# Fitting a nanobody to a Xenorhabdus VgrG/Pvc8 protein

The starting design is a 121-residue nanobody that rests its three binding loops, CDR1, CDR2 and CDR3, on a target surface made largely of strands. The target is a VgrG/Pvc8 family contractile injection system protein from Xenorhabdus, possibly a single domain of it. All structures and binding outcomes here are computed predictions, not measurements.

Target sequence: MFTLITENLPEQTFAVVDFSLNEPLSSPFRLEATLTCKTPEIDFADVLDKNVAFAVHRNGQVERQITGMVTHFSLQSTGRHRSHYHITIQPPLWRASPDSG

Starting design: EVQLVESGGGLVQAGGFLRLSCELRGSTFRFYYMAWFRQAPGKEREFVAGMLLLPDYAEFVKGRFTISRDNAKSTVYLQMSSLKPEDTAIYFCARIASGIFNPSASSVYYWGRGTQVTVSS

Structure prediction before any mutation:
């Protein structure tokens, strides 16, 4: 079970289809996800450069929780009932004060 | 400047309860993972509970503590019940670095000053 919430959209706007989390030893993390949404078109301004909260649940327990910002958001496909989007989430250096100063 | 202001600590008998509060000032709150850690004398700080979208608890909590948050008040709470003498510690509020939560003190960017909880037998 995966939950992804963005700052300016209702909490049930997106369902997570899959995700990939890259955690290099010496670099900021990168979270990539495929999202599905019943709304035919999402305004990129409501998503891009906004805060995101992401959680992974297993067996009724939280395994992982992640915060970050959207650095990329693109439409992958539009079907009759659902659209698919790609989203990239990374930590913002300037929002991670004091590490950003 | 960012500040974390804890309150609600004190002296309580075993089996008792306390409610800790922590207000985050000088920063946005909603999209940050907030946590409680504790430190007994001579020990390292240890994770107690944290919350972003869902609560997460250390194993020793065993349903005795409940974390919650009020985003409108920029405040996180720790409701402590069935307290034991071994819960005696300074309890610290923490704002976790943006990113992947890890129940480790090394993931904390801002610490509160702490509030003492003392549980007598």

Numbering runs sequentially along each chain, without an antibody scheme. Target residues are always labelled as such; all others belong to the binder.

In CDR1, Phe31 lies against target Thr6, Glu7 and Asn51 through Ala53. In CDR2, Leu52, Leu53 and Leu54 cover a patch that includes target Ile5, Ala53 and Val62. CDR3 pairs backbone to backbone with a target strand, Gly99 with target Thr67 and Phe101 with target Gln65. This design is the first running best, and each candidate is made from the running best and compared with it.

## The CDR1 and CDR3 side chains

Does a candidate with arginine in place of Phe31, methionine in place of Ile100 and phenylalanine in place of Tyr110 retain, exceed or fall short of the binding of the running best?

Prediction: It roughly retains it, and the starting design stays. The binder shifts, with Arg31 hydrogen bonding to the backbone of target Asp49 and Arg30 forming a salt bridge with target Glu7. Met100 touches only target Glu23, and Phe110 has no lasting partner. The new polar contacts may offset the lost packing.

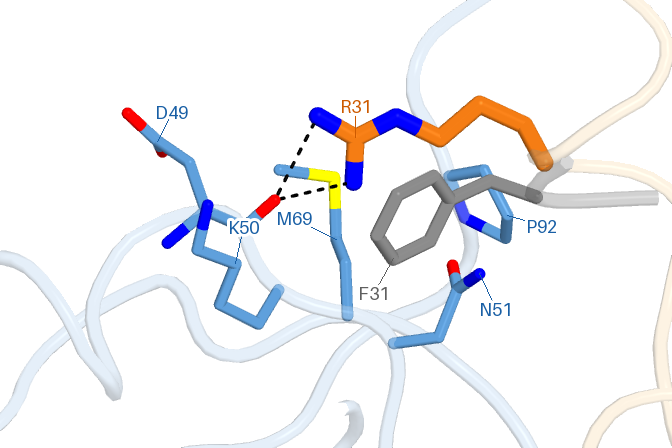
Arginine (new, orange) in place of Phe31 (old, gray) near target Asp49 and Pro92 (blue), with the old binder laid onto the new pose. Each close-up shows one of several predicted models, with close polar atoms joined by dashes; the discussion ignores those that don't recur across predictions.

How would binding shift with leucine in place of Phe31 and tryptophan in place of Tyr110?

Prediction: It would likely weaken. The candidate cannot be placed reliably on the target, so contacts offer no explanation, and neither substitution can be singled out.

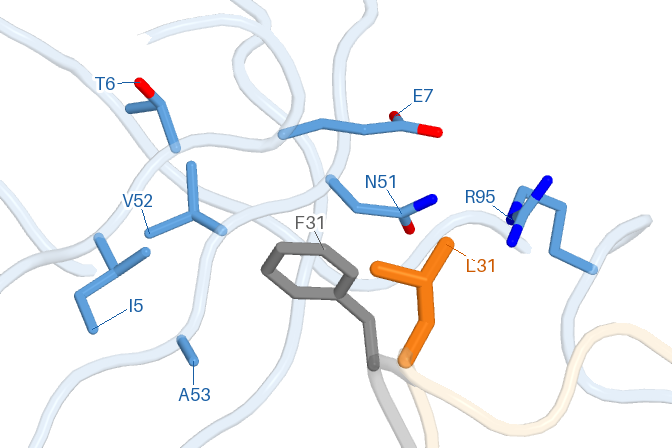
Leucine in place of Phe31, laid onto the earlier pose beside target Thr6, Glu7 and Asn51.

## The CDR2 patch

Do isoleucine in place of Leu53 and tyrosine in place of Leu54 improve complementarity with the target?

Prediction: Yes, binding improves, and this candidate becomes the running best. Ile53 keeps the leucine's contacts and adds target Thr3 and Ala55. Tyr54 reaches the same pair and hydrogen bonds to target Thr3, which a leucine side chain cannot do. Broader coverage of the strands probably helps, though the substitutions' shares are unknown.

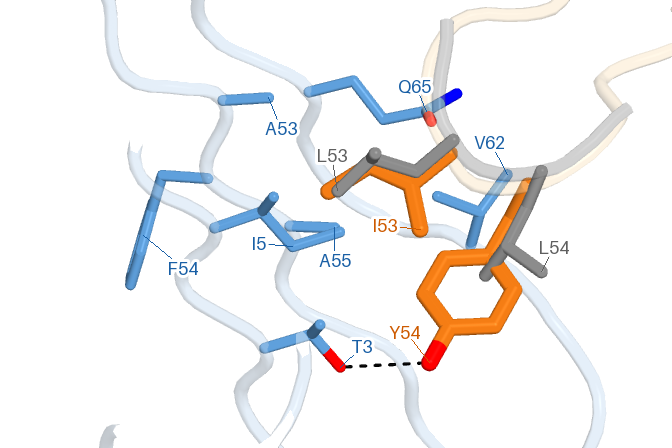
Isoleucine in place of Leu53 and tyrosine in place of Leu54, with target Thr3, Ile5, Ala55 and Gln65.

## Around target Thr67 and Gln65

With threonine in place of Ser98, arginine in place of Asn102 and asparagine in place of Tyr109, is binding stronger or weaker?

Prediction: Stronger, and all three carry forward. Thr98 trades serine's hydrogen bond to target Thr67 for packing against it, plausibly through its extra methyl group. Asn109 gives up the tyrosine's contact with target Pro98, and Arg102 has no consistent partner in this model. These contacts do not reveal the source of the gain.

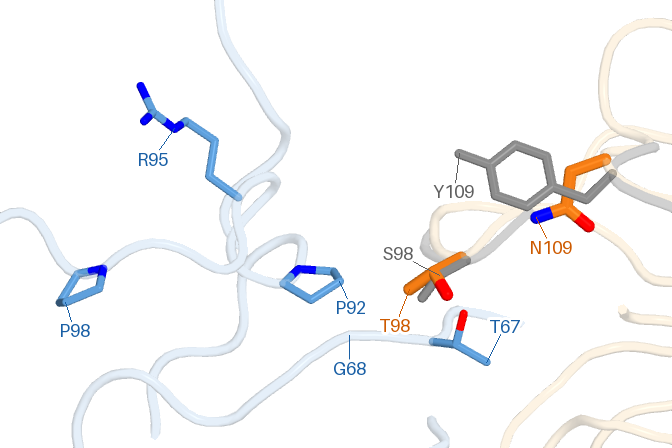
Threonine in place of Ser98 and asparagine in place of Tyr109, with target Thr67, Pro92 and Pro98.

Is it fair to say that a candidate with leucine in place of Tyr33 outperforms the running best?

Prediction: Yes, it binds better and takes over as the running best. Both side chains lean on target Gln65, so the contacts leave the gain unexplained. The smaller leucine may simply fit more comfortably.

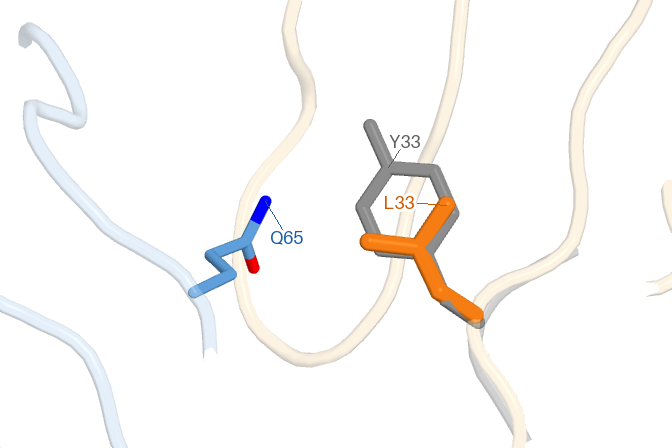
Leucine in place of Tyr33 beside target Gln65.

## Across the target's strands

Does asparagine in place of Tyr54 leave binding intact?

Prediction: No, it impairs binding. The backbone hydrogen bond to target Gln65 survives, but the bond to target Thr3 goes, along with packing against target Ala55 and His57. Asparagine can form hydrogen bonds, yet seems too short to span this patch.

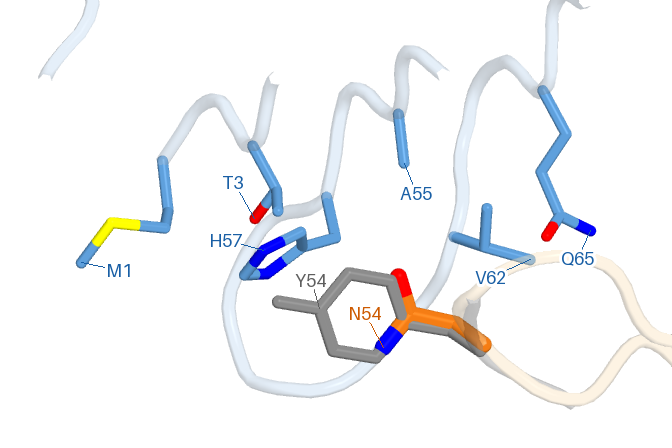
Asparagine in place of Tyr54, with target Thr3, Ala55, His57 and Val62.

With glutamine in place of Arg30, alanine in place of Pro55 and valine in place of Phe101, does binding match, exceed or fall short of the running best?

Prediction: It falls far short. Neutral Gln30 loses the salt bridge to target Glu11. Position 55 still only grazes target Val62, and Val101 keeps the backbone bond to target Gln65. The lost charge pair is a likely contributor, though the other substitutions could alter loop shape.

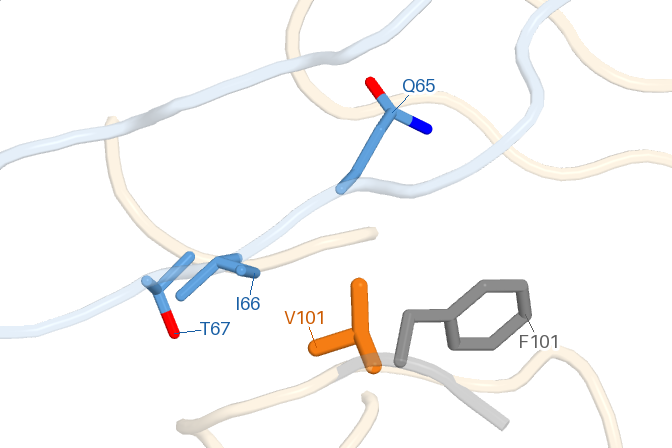
Valine in place of Phe101 alongside target Gln65, Ile66 and Thr67.

How would binding shift if the binder took on histidine in place of Ile53?

Prediction: It would likely weaken. Isoleucine covers target Thr3, Ile5 and Ala53 through Ala55, whereas histidine holds only target Ile5. Positions 53 and 54 also lose their backbone bonds to target Gln65. A flat, polar ring appears ill suited to this largely nonpolar spot.

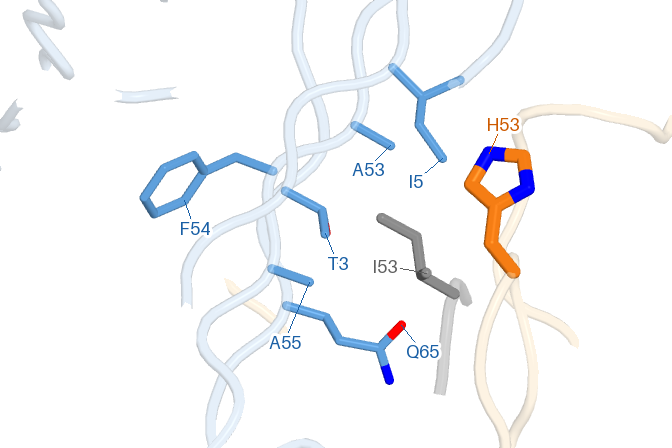
Histidine in place of Ile53, with target Ile5, Ala53, Ala55 and Gln65.

Does arginine in place of Phe101 improve the fit at the interface?

Prediction: No, binding worsens greatly. Arg101 merely brushes target Arg64, and the backbone pairing disappears at both positions 99 and 101. Although Phe101 meets the target through its backbone, its ring may hold CDR3 in the shape that pairing requires.

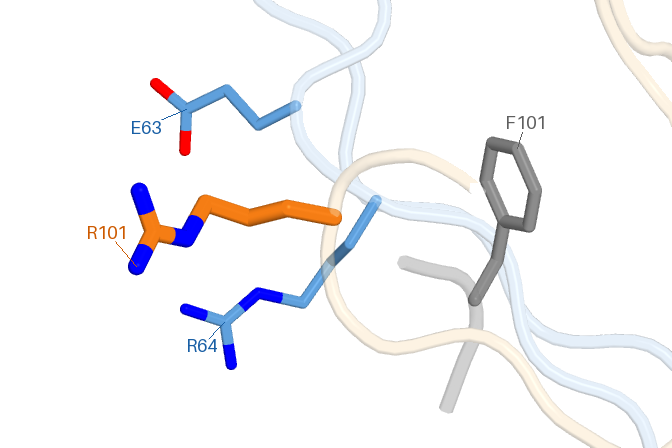
Arginine in place of Phe101 near target Glu63 and Arg64, with the old binder laid onto the new pose.

Which word describes binding with isoleucine in place of Phe31 and proline in place of Thr98: stronger or weaker?

Prediction: Weaker, by a wide margin. Both positions keep their neighbours, and Ile31 even adds a backbone bond to target Thr67. Elsewhere, Thr28 gains target Glu7, but Arg30 loses target Glu11, Leu33 loses target Gln65 and Leu52 loses target Thr67. Those indirect losses may outweigh the gains.

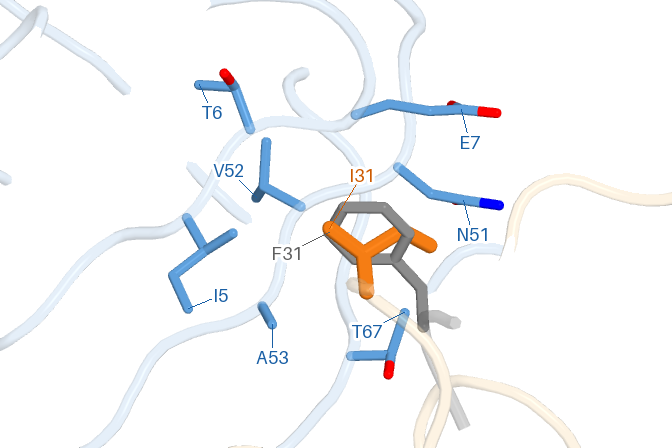
Isoleucine in place of Phe31, with target Ile5, Glu7, Asn51 and Thr67.

Does a candidate with valine in place of Leu52, phenylalanine in place of Tyr54 and glutamine in place of Gly99 outperform the running best?

Prediction: No, it underperforms badly. The shorter Val52 no longer reaches target Ala53 or Thr67, and Phe54 lacks the hydroxyl that bonded to target Thr3. Gln99 touches target Phe29, but CDR3's backbone pairing is lost. Any of these changes could contribute.

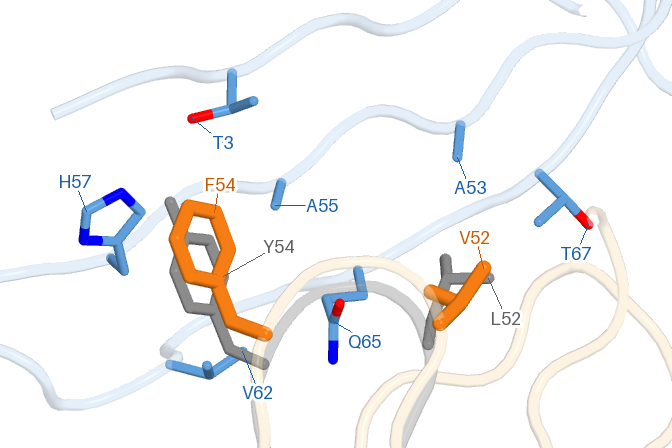
Phenylalanine in place of Tyr54 and valine in place of Leu52, with target Thr3, Ala53, Gln65 and Thr67.

Do tyrosine in place of Leu33 and arginine in place of Tyr54 leave binding intact?

Prediction: No, they impair it severely. Tyr33 still meets target Gln65 but reverses an earlier favorable substitution. Arg54 stays against target His57 and Val62 while losing target Thr3 and Ala55. The costs probably add up.

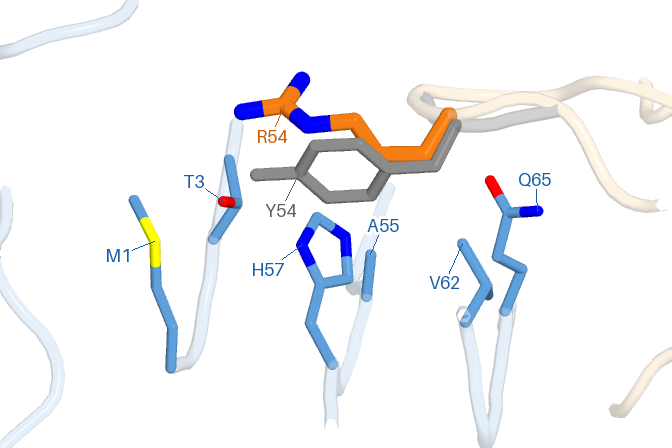
Arginine in place of Tyr54, with target Thr3, Ala55, His57 and Val62.

## The CDR1 and CDR2 footprint

With isoleucine in place of Arg30, does the candidate retain, exceed or fall short of the running best's binding?

Prediction: It falls far short. The salt bridge to target Glu11 vanishes, and isoleucine finds nothing to replace it. Because this substitution comes alone, it is good evidence that the long, positively charged side chain matters here.

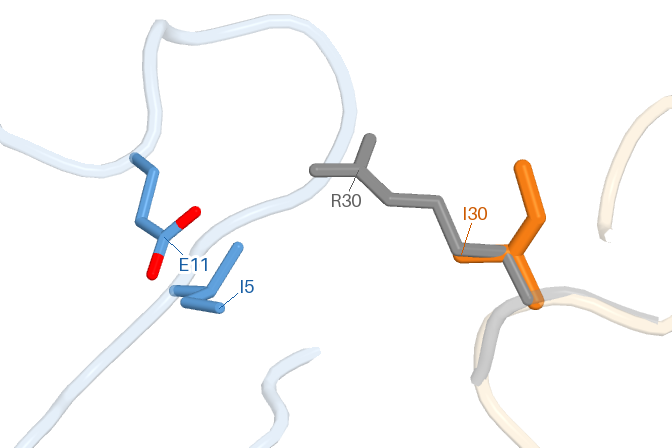
Isoleucine in place of Arg30, with target Ile5 and Glu11.

How would binding respond to glutamine in place of Leu52?

Prediction: It would likely weaken sharply. Leucine sits against target Ala53, Gln65 and Thr67, but no dependable placement emerges for this candidate. One possibility is that a polar amide is costly to bury there.

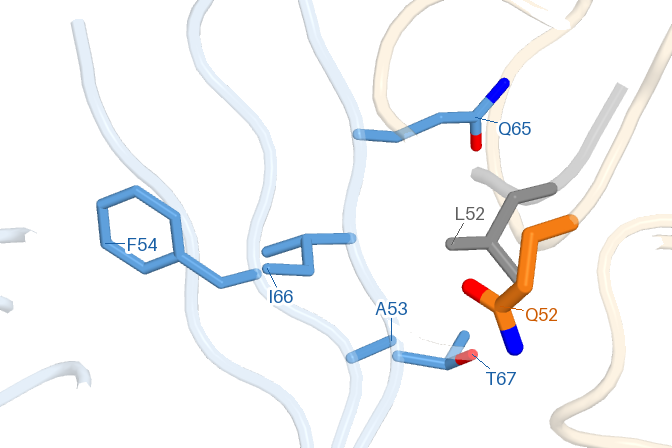
Glutamine in place of Leu52, with target Ala53, Gln65 and Thr67.

Do serine in place of Phe31 and arginine in place of Tyr54 improve complementarity?

Prediction: No, binding becomes much worse. The binder moves, and the small Ser31 exchanges the ring's broad packing for a hydrogen bond to target Asn51 and contact with target Pro92. Arg54 takes over target Glu11, while Arg30 turns to target Glu7. The new salt bridges apparently cannot make up for the lost aromatic contacts.

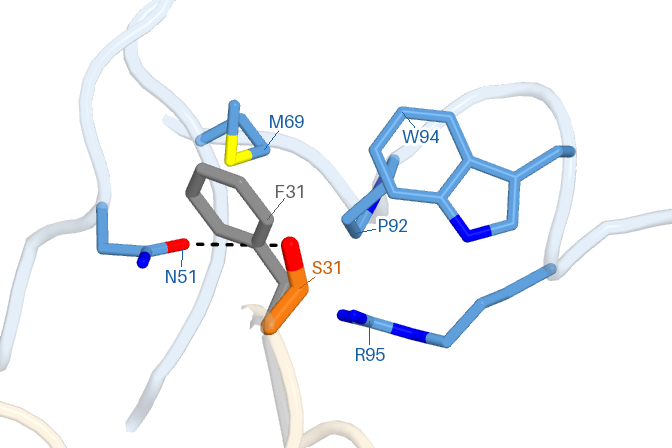
Serine in place of Phe31 near target Asn51 and Pro92, with the old binder laid onto the new pose.

Is binding stronger or weaker with tyrosine in place of Phe31?

Prediction: Weaker. The ring keeps its neighbours and adds hydrogen bonds to the backbone of target Thr6 and Glu7, so the contacts alone do not explain the result. Stripping water from the hydroxyl may cost more than those bonds return.

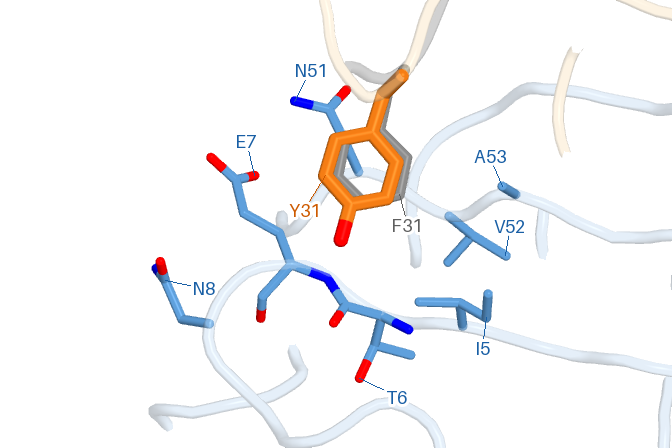
Tyrosine in place of Phe31, with target Thr6, Glu7 and Asn51.

## CDR3 and its neighbours

Is it fair to say that phenylalanine in place of Ile100 lifts the binder above the running best?

Prediction: No, it binds far less well. Isoleucine nestles among target Leu21, Glu23, Phe29 and Ile66, while phenylalanine only skims target Gln65 and Ile66. Gly99 also loses some hydrogen bonding to target Thr67. The ring is probably too bulky, which suggests that shape matters as well as hydrophobicity.

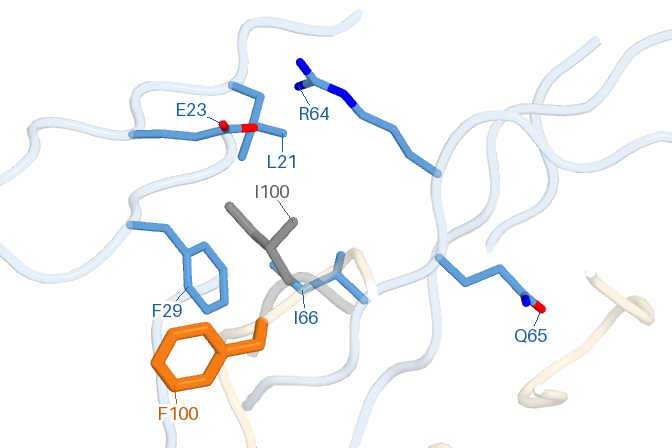
Phenylalanine in place of Ile100, with target Leu21, Glu23, Phe29 and Ile66.

Is binding left intact by arginine in place of Tyr54, leucine in place of Ala97 and leucine in place of Thr98?

Prediction: No, it is heavily impaired. Arg54 keeps a hydrogen bond to target Thr3 but loses target Ala55 and His57. Leu97 makes no lasting contact, and Leu98 retains threonine's partners. Lost ring packing or crowding within CDR3 could be responsible.

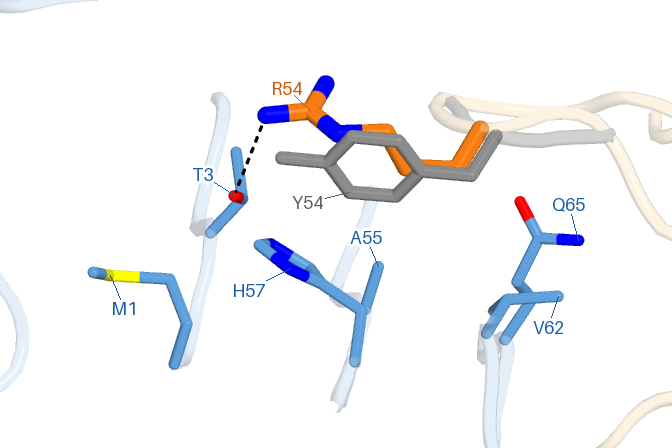
Arginine in place of Tyr54, with target Thr3, Ala55, His57 and Gln65.

With serine in place of Gly99, does binding match, exceed or fall short of the running best?

Prediction: It falls short. Ser99 lightly touches target Phe29 and loses glycine's backbone bonds to target Thr67. Glutamine here also lost them, suggesting that a side chain obstructs the close approach of the backbones.

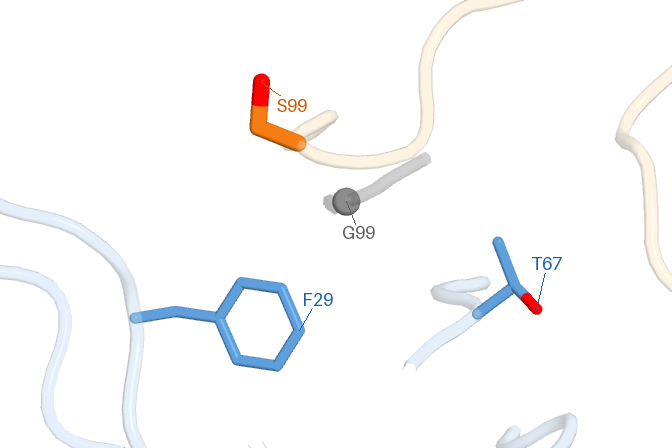
Serine in place of Gly99, with target Phe29 and Thr67.

## The whole interface

The best design overall is the candidate that introduced leucine in place of Tyr33. It also carries Ile53, Tyr54, Thr98, Arg102 and Asn109. It is predicted to bind far better than the starting design, with a confidently modelled interface.

Final design: EVQLVESGGGLVQAGGFLRLSCELRGSTFRFYLMAWFRQAPGKEREFVAGMLIYPDYAEFVKGRFTISRDNAKSTVYLQMSSLKPEDTAIYFCARIATGIFRPSASSVNYWGRGTQVTVSS

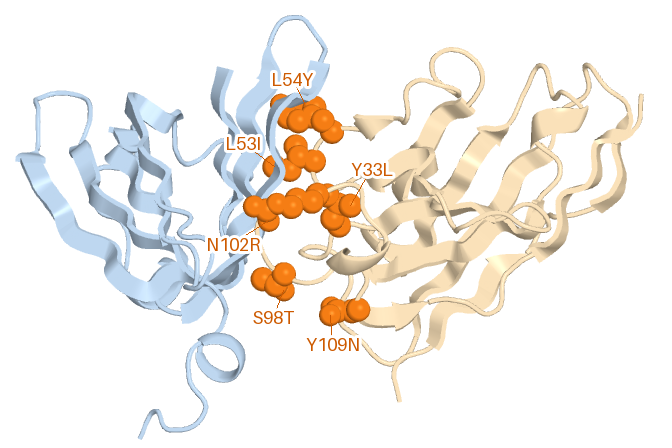
The final complex, with the target pale blue, the binder pale orange and side chains that differ from the start as orange spheres.

In CDR1, the predictions favor a positive Arg30 opposite target Glu11, a phenylalanine ring at 31 and leucine over tyrosine at 33. In CDR2, they favor branched nonpolar side chains, Leu52 and Ile53, over the target's strands, with Tyr54 supplying both ring packing and a hydrogen bond to target Thr3.

In CDR3, they favor backbone pairing with target Gln65 and Thr67, supported by Gly99 and Phe101, with a compact Ile100 reaching target Leu21 and Phe29. Thr98 rests against target Thr67 and Pro92, and Arg102 forms a salt bridge with target Glu23 in the final model, though neither is tested alone.

The predictions argue against polar replacements at 52 and 53, a short side chain at 54, a side chain at 99, an aromatic ring at 100, arginine at 101 and loss of the charge at 30. Added hydrogen bonds, as with tyrosine at 31, are no guarantee of better predicted binding.